The target was a DUF721 domain-containing protein from a Bacteroidota bacterium, and the sequence used may represent a single domain of it. The binding site lay on two largely helical stretches that combine nonpolar side chains with a few charged ones. All structures and effects on binding described here were computed, not measured.

Target sequence: MKKGNQKTLGDAIEEYLKAFRLDGKLAETRAISSWEKLMGPAISKHTKSIYIKNKTLYISFDSAVLRKELSFAKDKIKSMLNKEAGIEVITEVFLS

The binder was a nanobody (VHH) of 112 residues, numbered sequentially along the chain rather than by an antibody scheme.

Starting design: EVQLVESGGGLVQAGGSLRLSCVASGIDRLSDFMAWYRQPPGNERDWVATILTALTLYADSVKGRFTVSRDNAKNTLYLQMNSLEPEDTATYYCWDLLSKIWGQGTLVTVSS

Backbone model:
Amino acid sequence: MKKGNQKTLGDAIEEYLKAFRLDGKLAETRAISSWEKLMGPAISKHTKSIYIKNKTLYISFDSAVLRKELSFAKDKIKSMLNKEAGIEVITEVFLS
Amino acid sequence: EVQLVESGGGLVQAGGSLRLSCVASGIDRLSDFMAWYRQPPGNERDWVATILTALTLYADSVKGRFTVSRDNAKNTLYLQMNSLEPEDTATYYCWDLLSKIWGQGTLVTVSS
């Protein structure tokens, strides 16, 4: 039985799962934090909330006209944000 | 490759008008989502206006004085600037919002 300076198999698995979870959350954060840079201050100012849950990007706007305009660009929004994340963090976009 | 080229800048007296043009090349048509930005001397680039398919948004400082329009047959975006003030002095850039492409800029100087 190894002690002291070595990790059990269970410890190694848990550390891997934590790192994987943190890497995904960091990628999501990179995507969301790039929103204003990517879309500009006009769209960012009209954005009430933006978050990712279960690989779905949720964005709410305070303008129904803006929401409708951006509905034509969902695929481009997804592509740009995934590129900023470095991995695929978004598979669907929901605008409200 | 898509390129954006601005033109129409120059020296103008306060109260005057200028029309800037932004010509897109390397694409069949101008992007639906375009913007104008400006960079005053020694300052950061500021947002001026954004044009979408049916909606145009303006910075408060230019609202009522500046008008964005497009001519899709010429792949050209326009910025009509009226009632110019010395504070409007800047290098003006057009920007393709979705492809993230900038033009090279055109200098506008407004003298008092």

In the starting model, the binder's Phe33 in CDR1 rested against the target's Leu70 and Ala73. CDR2 gathered around the target's Glu69, which touched Leu52 and formed hydrogen bonds with Thr53, Ala54 and Leu55. In CDR3, Leu97, Leu98 and Lys100 met the target's Met39, Lys76 and Leu38, respectively. Each variant was built on the running best and compared with it, and every swap was in the binder.

## Variant 1: positions 50 and 98

The model indicated that Thr50Asp + Leu98Gln weakened the interface. Thr50 in CDR2 had made no steady contact, while Leu98 had lain against the target's Lys76. The variant could not be placed reliably on the target, so its contacts were unknown. Either the added charge or the loss of a nonpolar side chain could have been responsible. The starting design remained the running best.

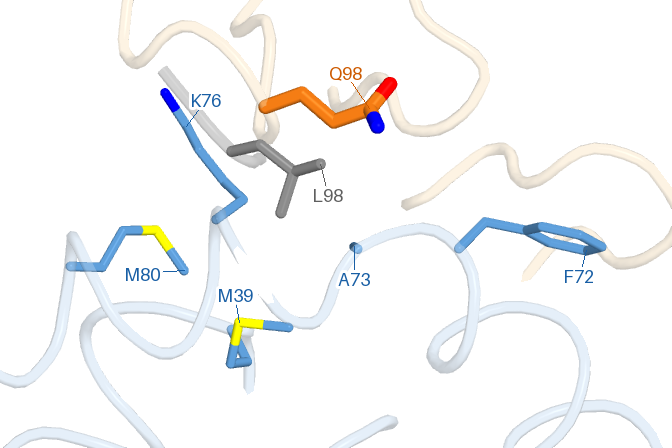
Leu98Gln near the target's Met39, Phe72, Ala73, Lys76 and Met80, with the old side chain in gray, the new one in orange and target residues in blue. These views use one predicted model apiece and draw its polar contacts as dashes; a bond that most other predictions lack is treated as absent in the text.

## Variant 2: position 100

Lys100Gln merited a look because it improved predicted binding. Lys100 had only leaned on the target's Leu38. Gln100 kept that contact, reached Met80 and formed a hydrogen bond to the Leu38 backbone. A neutral amide may suit this spot because it can bond to the main chain without bringing a charge alongside nonpolar residues. The swap was carried forward.

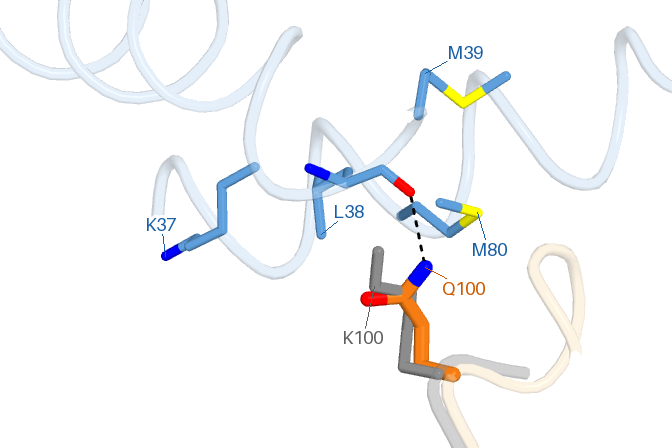
Lys100Gln beside the target's Lys37, Leu38, Met39 and Met80.

## Variant 3: positions 54 and 98

In the computational screen, Ala54Ser + Leu98Phe was predicted to strengthen binding. Ser54 kept the backbone hydrogen bond that Ala54 had made to the target's Glu69 and added one through its hydroxyl. Phe98 extended beyond the leucine's contact with Lys76 to cover Ala73 and Met80, and the binder's Leu97 also reached Met80. Both changes made chemical sense, with a donor facing a carboxylate and a broad ring facing nonpolar surface, but their shares could not be separated. Both were kept.

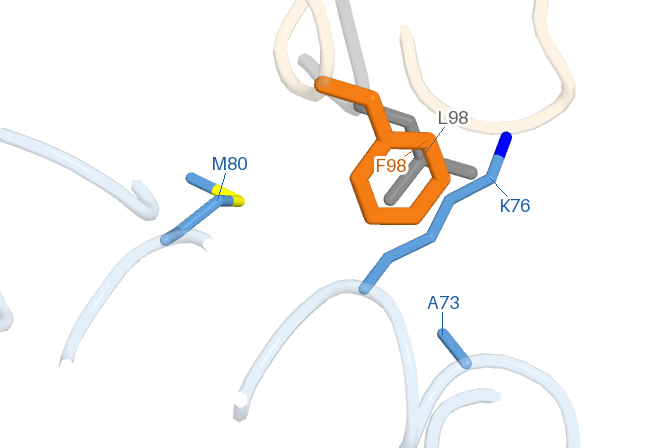
Leu98Phe with the target's Ala73, Lys76 and Met80.

## Variant 4: position 33

Compared with the running best, Phe33Tyr produced tighter predicted binding. The ring stayed against the target's Leu70 and Ala73, and the new hydroxyl formed a hydrogen bond to the backbone of Glu69. In CDR3, Phe98 gained the target's Met39 and Ile77, while Leu97 lost Met80. Tyrosine appeared to add a polar anchor without giving up the aromatic packing. This variant became the running best.

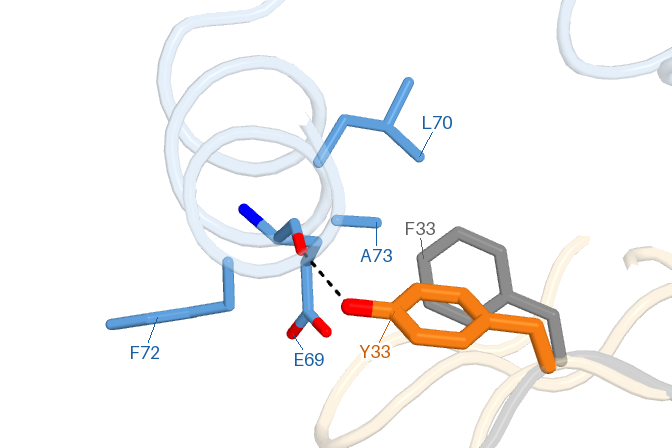
Phe33Tyr alongside the target's Glu69, Leu70, Phe72 and Ala73.

## Variant 5: positions 52 and 53

Given Leu52Ser + Thr53Ser, the binder was expected to bind much worse. Ser52 traded the leucine's packing against the target's Glu69 for a hydrogen bond, and Ser53 bonded to Glu69 as threonine had. The binder's Tyr33 shifted toward Ile43 and the Glu69 side chain, losing Ala73 and its bond to the Glu69 backbone. Leu55 also ceased to lie against Glu69. Extra hydrogen bonding apparently did not make up for lost bulk in CDR2, and the pair was discarded.

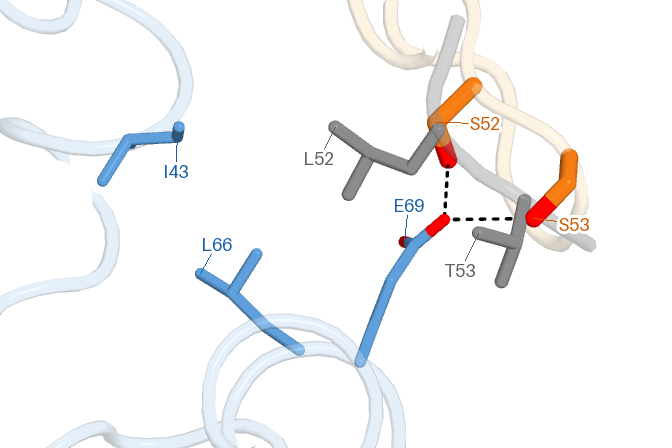
Leu52Ser + Thr53Ser near the target's Ile43, Leu66 and Glu69.

## Variant 6: position 98

Predicted affinity after Phe98Gln stood far below that of the running best. Phe98 had bridged both parts of the site, touching the target's Met39 on one side and Ala73, Lys76, Ile77 and Met80 on the other. With glutamine, no dependable binding arrangement emerged. This single swap suggested that a flexible polar side chain could not replace the ring in such nonpolar surroundings. Phe98 was retained.

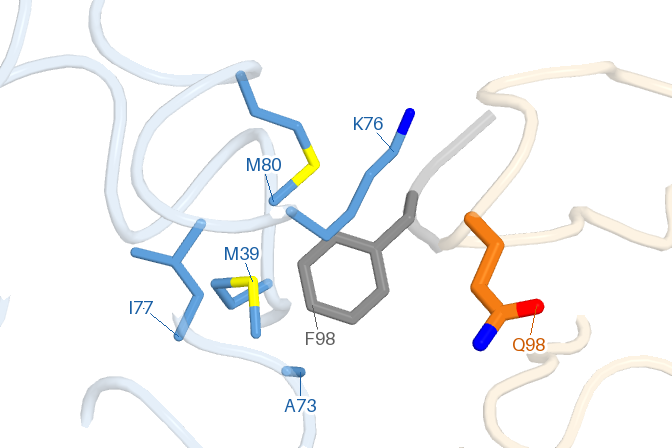
Phe98Gln among the target's Met39, Ala73, Lys76, Ile77 and Met80.

## Variant 7: positions 54 and 98

According to the model, Ser54Ile + Phe98Ile greatly weakened the interface. Ile54 kept the backbone bond to the target's Glu69 and lay against Val65 and Glu69, but had no hydroxyl to offer the carboxylate. Ile98 touched only Lys76, leaving the rest of the phenylalanine's patch uncovered. Nonpolar character alone seemed insufficient at position 98, although the loss of Ser54 may also have contributed. Neither swap was kept.

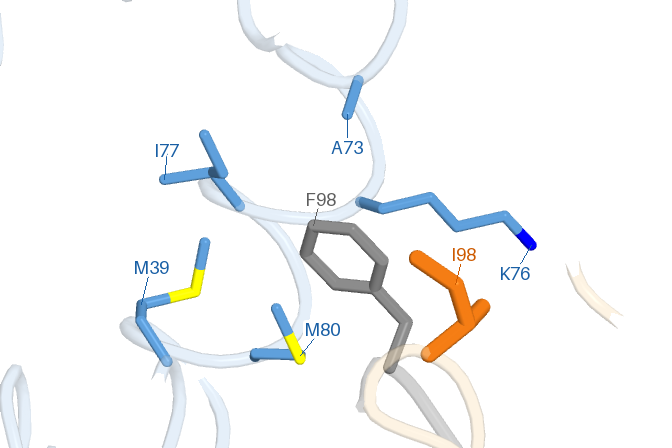
Phe98Ile with the target's Met39, Ala73, Lys76, Ile77 and Met80.

## Variant 8: positions 53 and 98

Thr53Val + Phe98Leu was of interest because it impaired predicted binding. Val53, similar in shape to threonine, kept the backbone bond to the target's Glu69 but lost the side-chain bond. Leu98 reached only Lys76, as it had in the starting design. The shrunken contact at position 98 was a plausible cause, while the effect of valine alone remained unknown. The running best was unchanged.

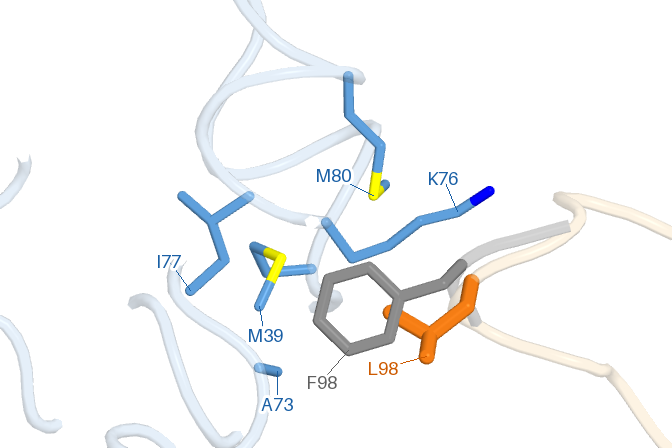
Phe98Leu facing the target's Met39, Ala73, Lys76, Ile77 and Met80.

## Variant 9: position 33

The screen predicted that Tyr33Leu would sharply weaken binding. Leu33 merely grazed the target's Ile43 and Leu70, giving up both the tyrosine's firm packing and its bond to the Glu69 backbone. The effect spread, as the binder's Leu55 lost its packing with Glu69 and Phe98 lost Met39 and Ile77. The ring at position 33 therefore seemed to help seat the other loops as well. Tyr33 stayed.

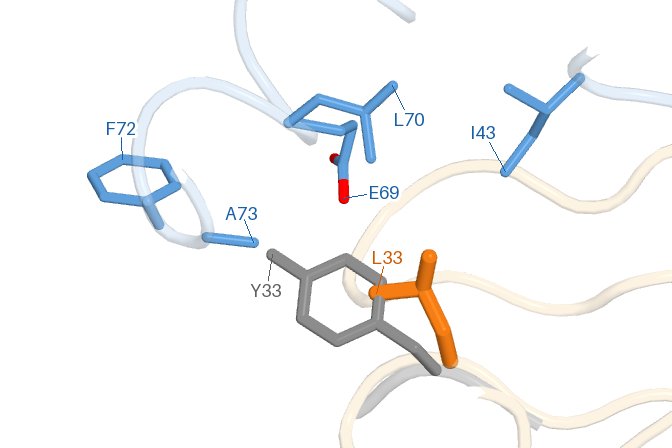
Tyr33Leu near the target's Ile43, Glu69, Leu70, Phe72 and Ala73.

## Variant 10: positions 52 and 97

Leu52Arg + Leu97Gln produced far looser predicted binding than the running best. The leucines had rested against the target's Glu69 and Met39, respectively, and the variant yielded no trustworthy model of the complex. Arginine might in principle pair with Glu69, but there was no evidence that it did. Replacing nonpolar packing with polar groups may have been costly at either position. Both swaps were dropped.

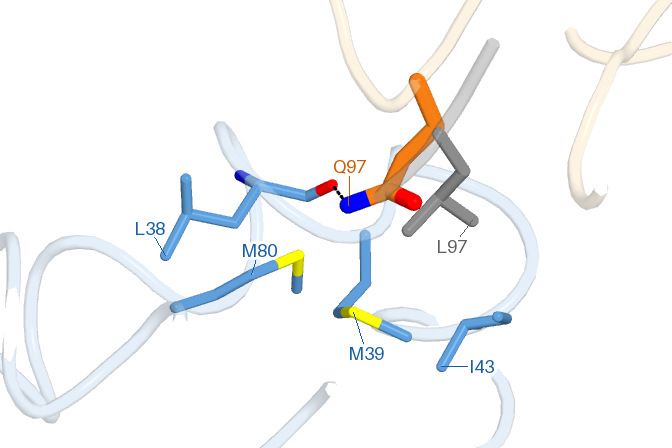
Leu97Gln near the target's Leu38, Met39, Ile43 and Met80.

## Variant 11: positions 54 and 100

With Ser54Ala + Gln100Lys, the binder was predicted to bind worse. Both swaps restored starting residues. Ala54 lost the hydroxyl bond to the target's Glu69, and the binder's Trp95 in CDR3 lost a contact with Leu38. In this model Lys100 did bond to the Leu38 backbone and touched Leu38 and Met80, so its own contacts did not explain the decline. The outcome agreed with the earlier preference for glutamine but did not isolate Ser54. Ser54 and Gln100 were retained.

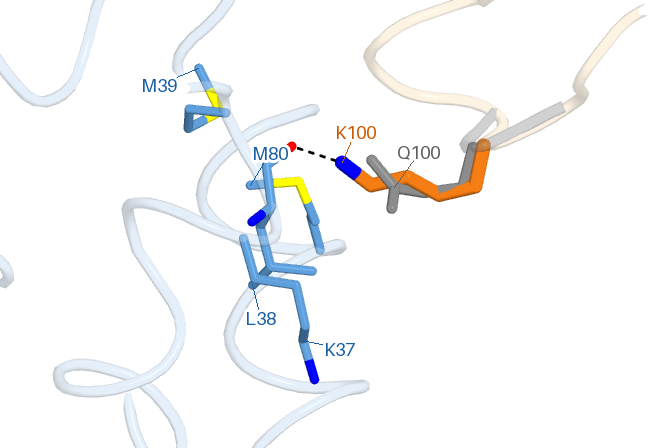
Gln100Lys beside the target's Lys37, Leu38, Met39 and Met80.

## Variant 12: positions 50 and 100

After Thr50Ile + Gln100Ile, computed affinity fell well below that of the running best. Thr50 had only brushed the target's Ala42, whereas Ile50 settled against Ile43. Ile100, however, lost Leu38 entirely and made only a glancing contact with Glu84. The binder's Tyr33 gained Lys76 but lost its bond to the Glu69 backbone, while Leu55 lost Val65 and Trp95 lost Met39. These scattered changes suggested a shifted binder, which either swap could have caused. The pair was discarded.

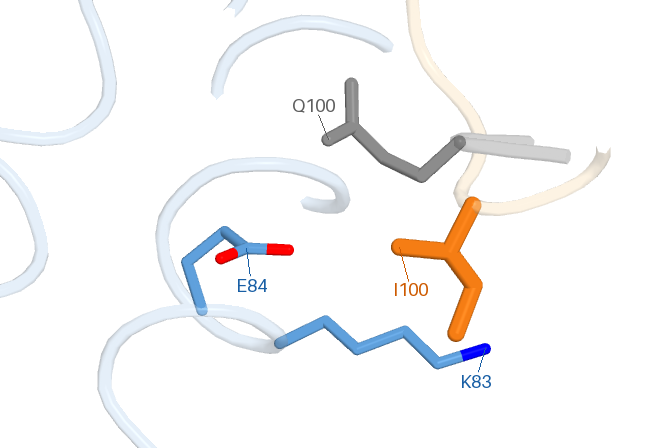
Gln100Ile near the target's Lys83 and Glu84, with the old binder laid onto the new pose.

## Variant 13: position 100

The model showed Gln100Thr weakening the interface considerably. Thr100 touched the target's Leu38 and Met80 but made no hydrogen bond to the Leu38 backbone. The binder's Trp95 again lost Met39, and Tyr33 again gained Lys76. Threonine is polar, but its short, branched side chain probably could not reach the main chain as glutamine did. Gln100 was kept.

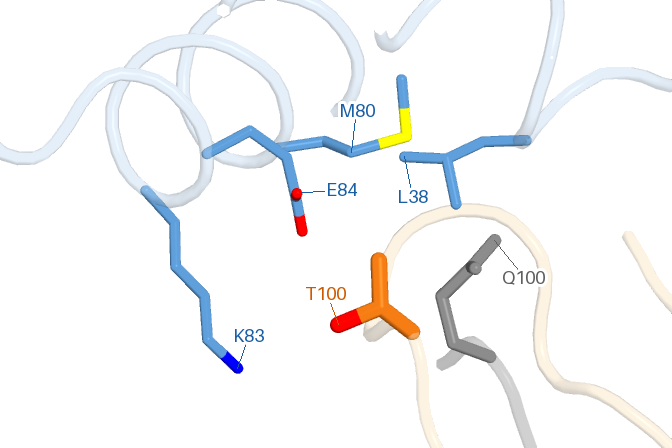
Gln100Thr with the target's Leu38, Met80, Lys83 and Glu84.

## Variant 14: positions 53 and 97

Thr53Pro + Leu97Ile drew attention because it improved predicted binding. Pro53 lay against the target's Glu69 but, having neither a backbone NH nor a hydroxyl, gave up the threonine's hydrogen bonds. Ile97 touched Met39 as leucine had, and the binder's Leu55 lost Val65. The contacts did not explain the gain. Proline may have stiffened CDR2 in a useful shape, or isoleucine may have fitted Met39 more closely. Both swaps entered the running best.

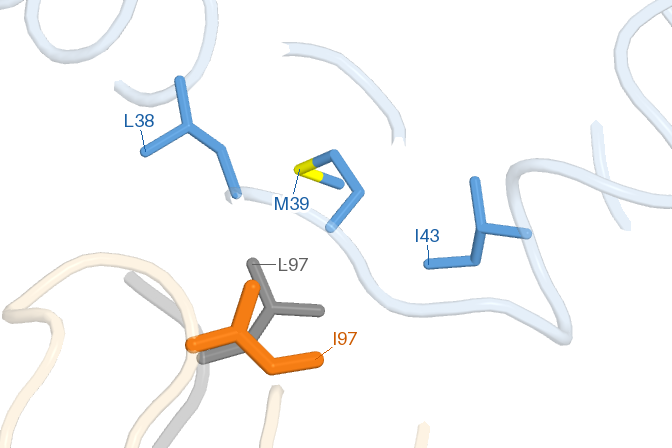
Leu97Ile next to the target's Leu38, Met39 and Ile43.

## Variant 15: positions 33 and 50

In the screen, Tyr33His + Thr50Glu was predicted to weaken binding severely. His33 lost the tyrosine's hold on the target's Glu69 and Leu70 and only skimmed Ala73 and Lys76. Glu50 made faint contact with Met39, Gly40 and Ile43, none of which offered a countercharge. CDR3 also loosened, with Trp95 losing Leu38 and Met39 and Ile97 losing Met39. The smaller, more polar ring and the unpaired acid were both plausible causes, and neither was adopted.

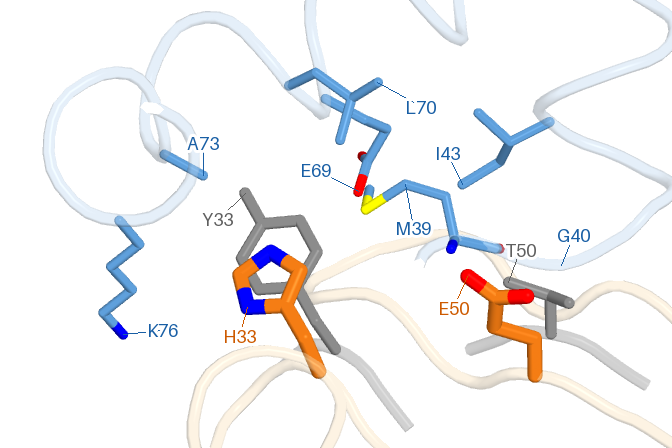
Tyr33His + Thr50Glu near the target's Met39, Ile43, Glu69, Leu70, Ala73 and Lys76.

## Variant 16: position 100

Relative to the running best, Gln100Tyr produced much looser predicted binding. Tyr100 still leaned on the target's Leu38 but did not bond to its backbone, and the binder's Trp95 lost Met39. The rigid ring probably could not place its hydroxyl where the glutamine amide had been. The swap was not carried forward.

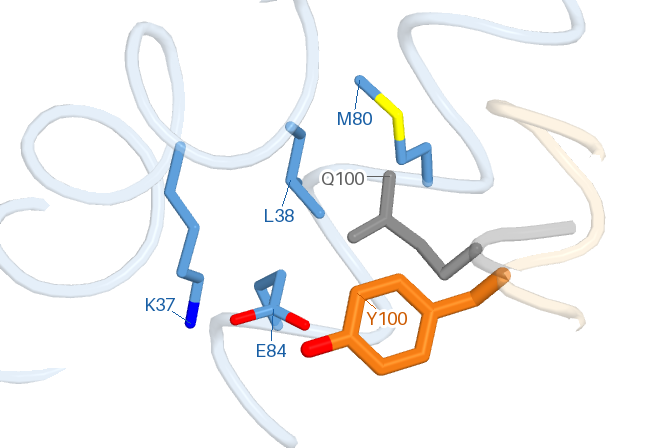
Gln100Tyr beside the target's Lys37, Leu38, Met80 and Glu84.

## The resulting design

Variant 14 was the best design overall, carrying Phe33Tyr + Thr53Pro + Ala54Ser + Leu97Ile + Leu98Phe + Lys100Gln. Its predicted binding was far stronger than that of the starting design, and its interface was modelled with confidence.

Final design: EVQLVESGGGLVQAGGSLRLSCVASGIDRLSDYMAWYRQPPGNERDWVATILPSLTLYADSVKGRFTVSRDNAKNTLYLQMNSLEPEDTATYYCWDIFSQIWGQGTLVTVSS

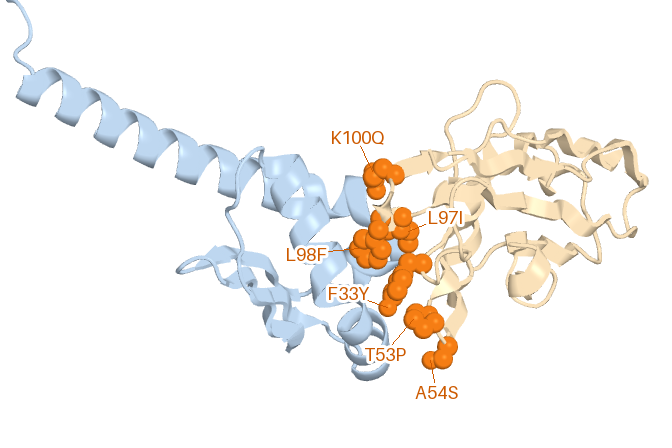
The whole final complex, with the target in pale blue, the binder in pale orange and side chains that differ from the start as orange spheres.

## What the predictions favored

Three binder positions had support from single swaps. The predictions favored tyrosine at 33, whose ring covered the target's Leu70 and Ala73 while its hydroxyl bonded to the Glu69 backbone. They favored phenylalanine at 98, spanning the patch formed by Met39, Ala73, Lys76, Ile77 and Met80. At 100 they favored glutamine, a neutral donor long enough to reach the Leu38 backbone.

Support elsewhere came from paired swaps or contacts alone. Around the target's Glu69, the favored CDR2 combined packing from Leu52, Pro53 and Leu55 with hydrogen bonds from Ser54. On the other stretch, nonpolar binder residues carried the interface, with Trp95 and Ile97 at Met39, and Leu57 and the framework's Trp47 at Ala42.

The predictions argued against leucine at 33, glutamine at 98, and threonine, tyrosine or lysine at 100. With less certainty, because the swaps came in pairs, they also disfavored histidine at 33, leucine or isoleucine at 98, isoleucine at 100, polar residues at 52 or 97, and acidic or bulkier replacements for Thr50.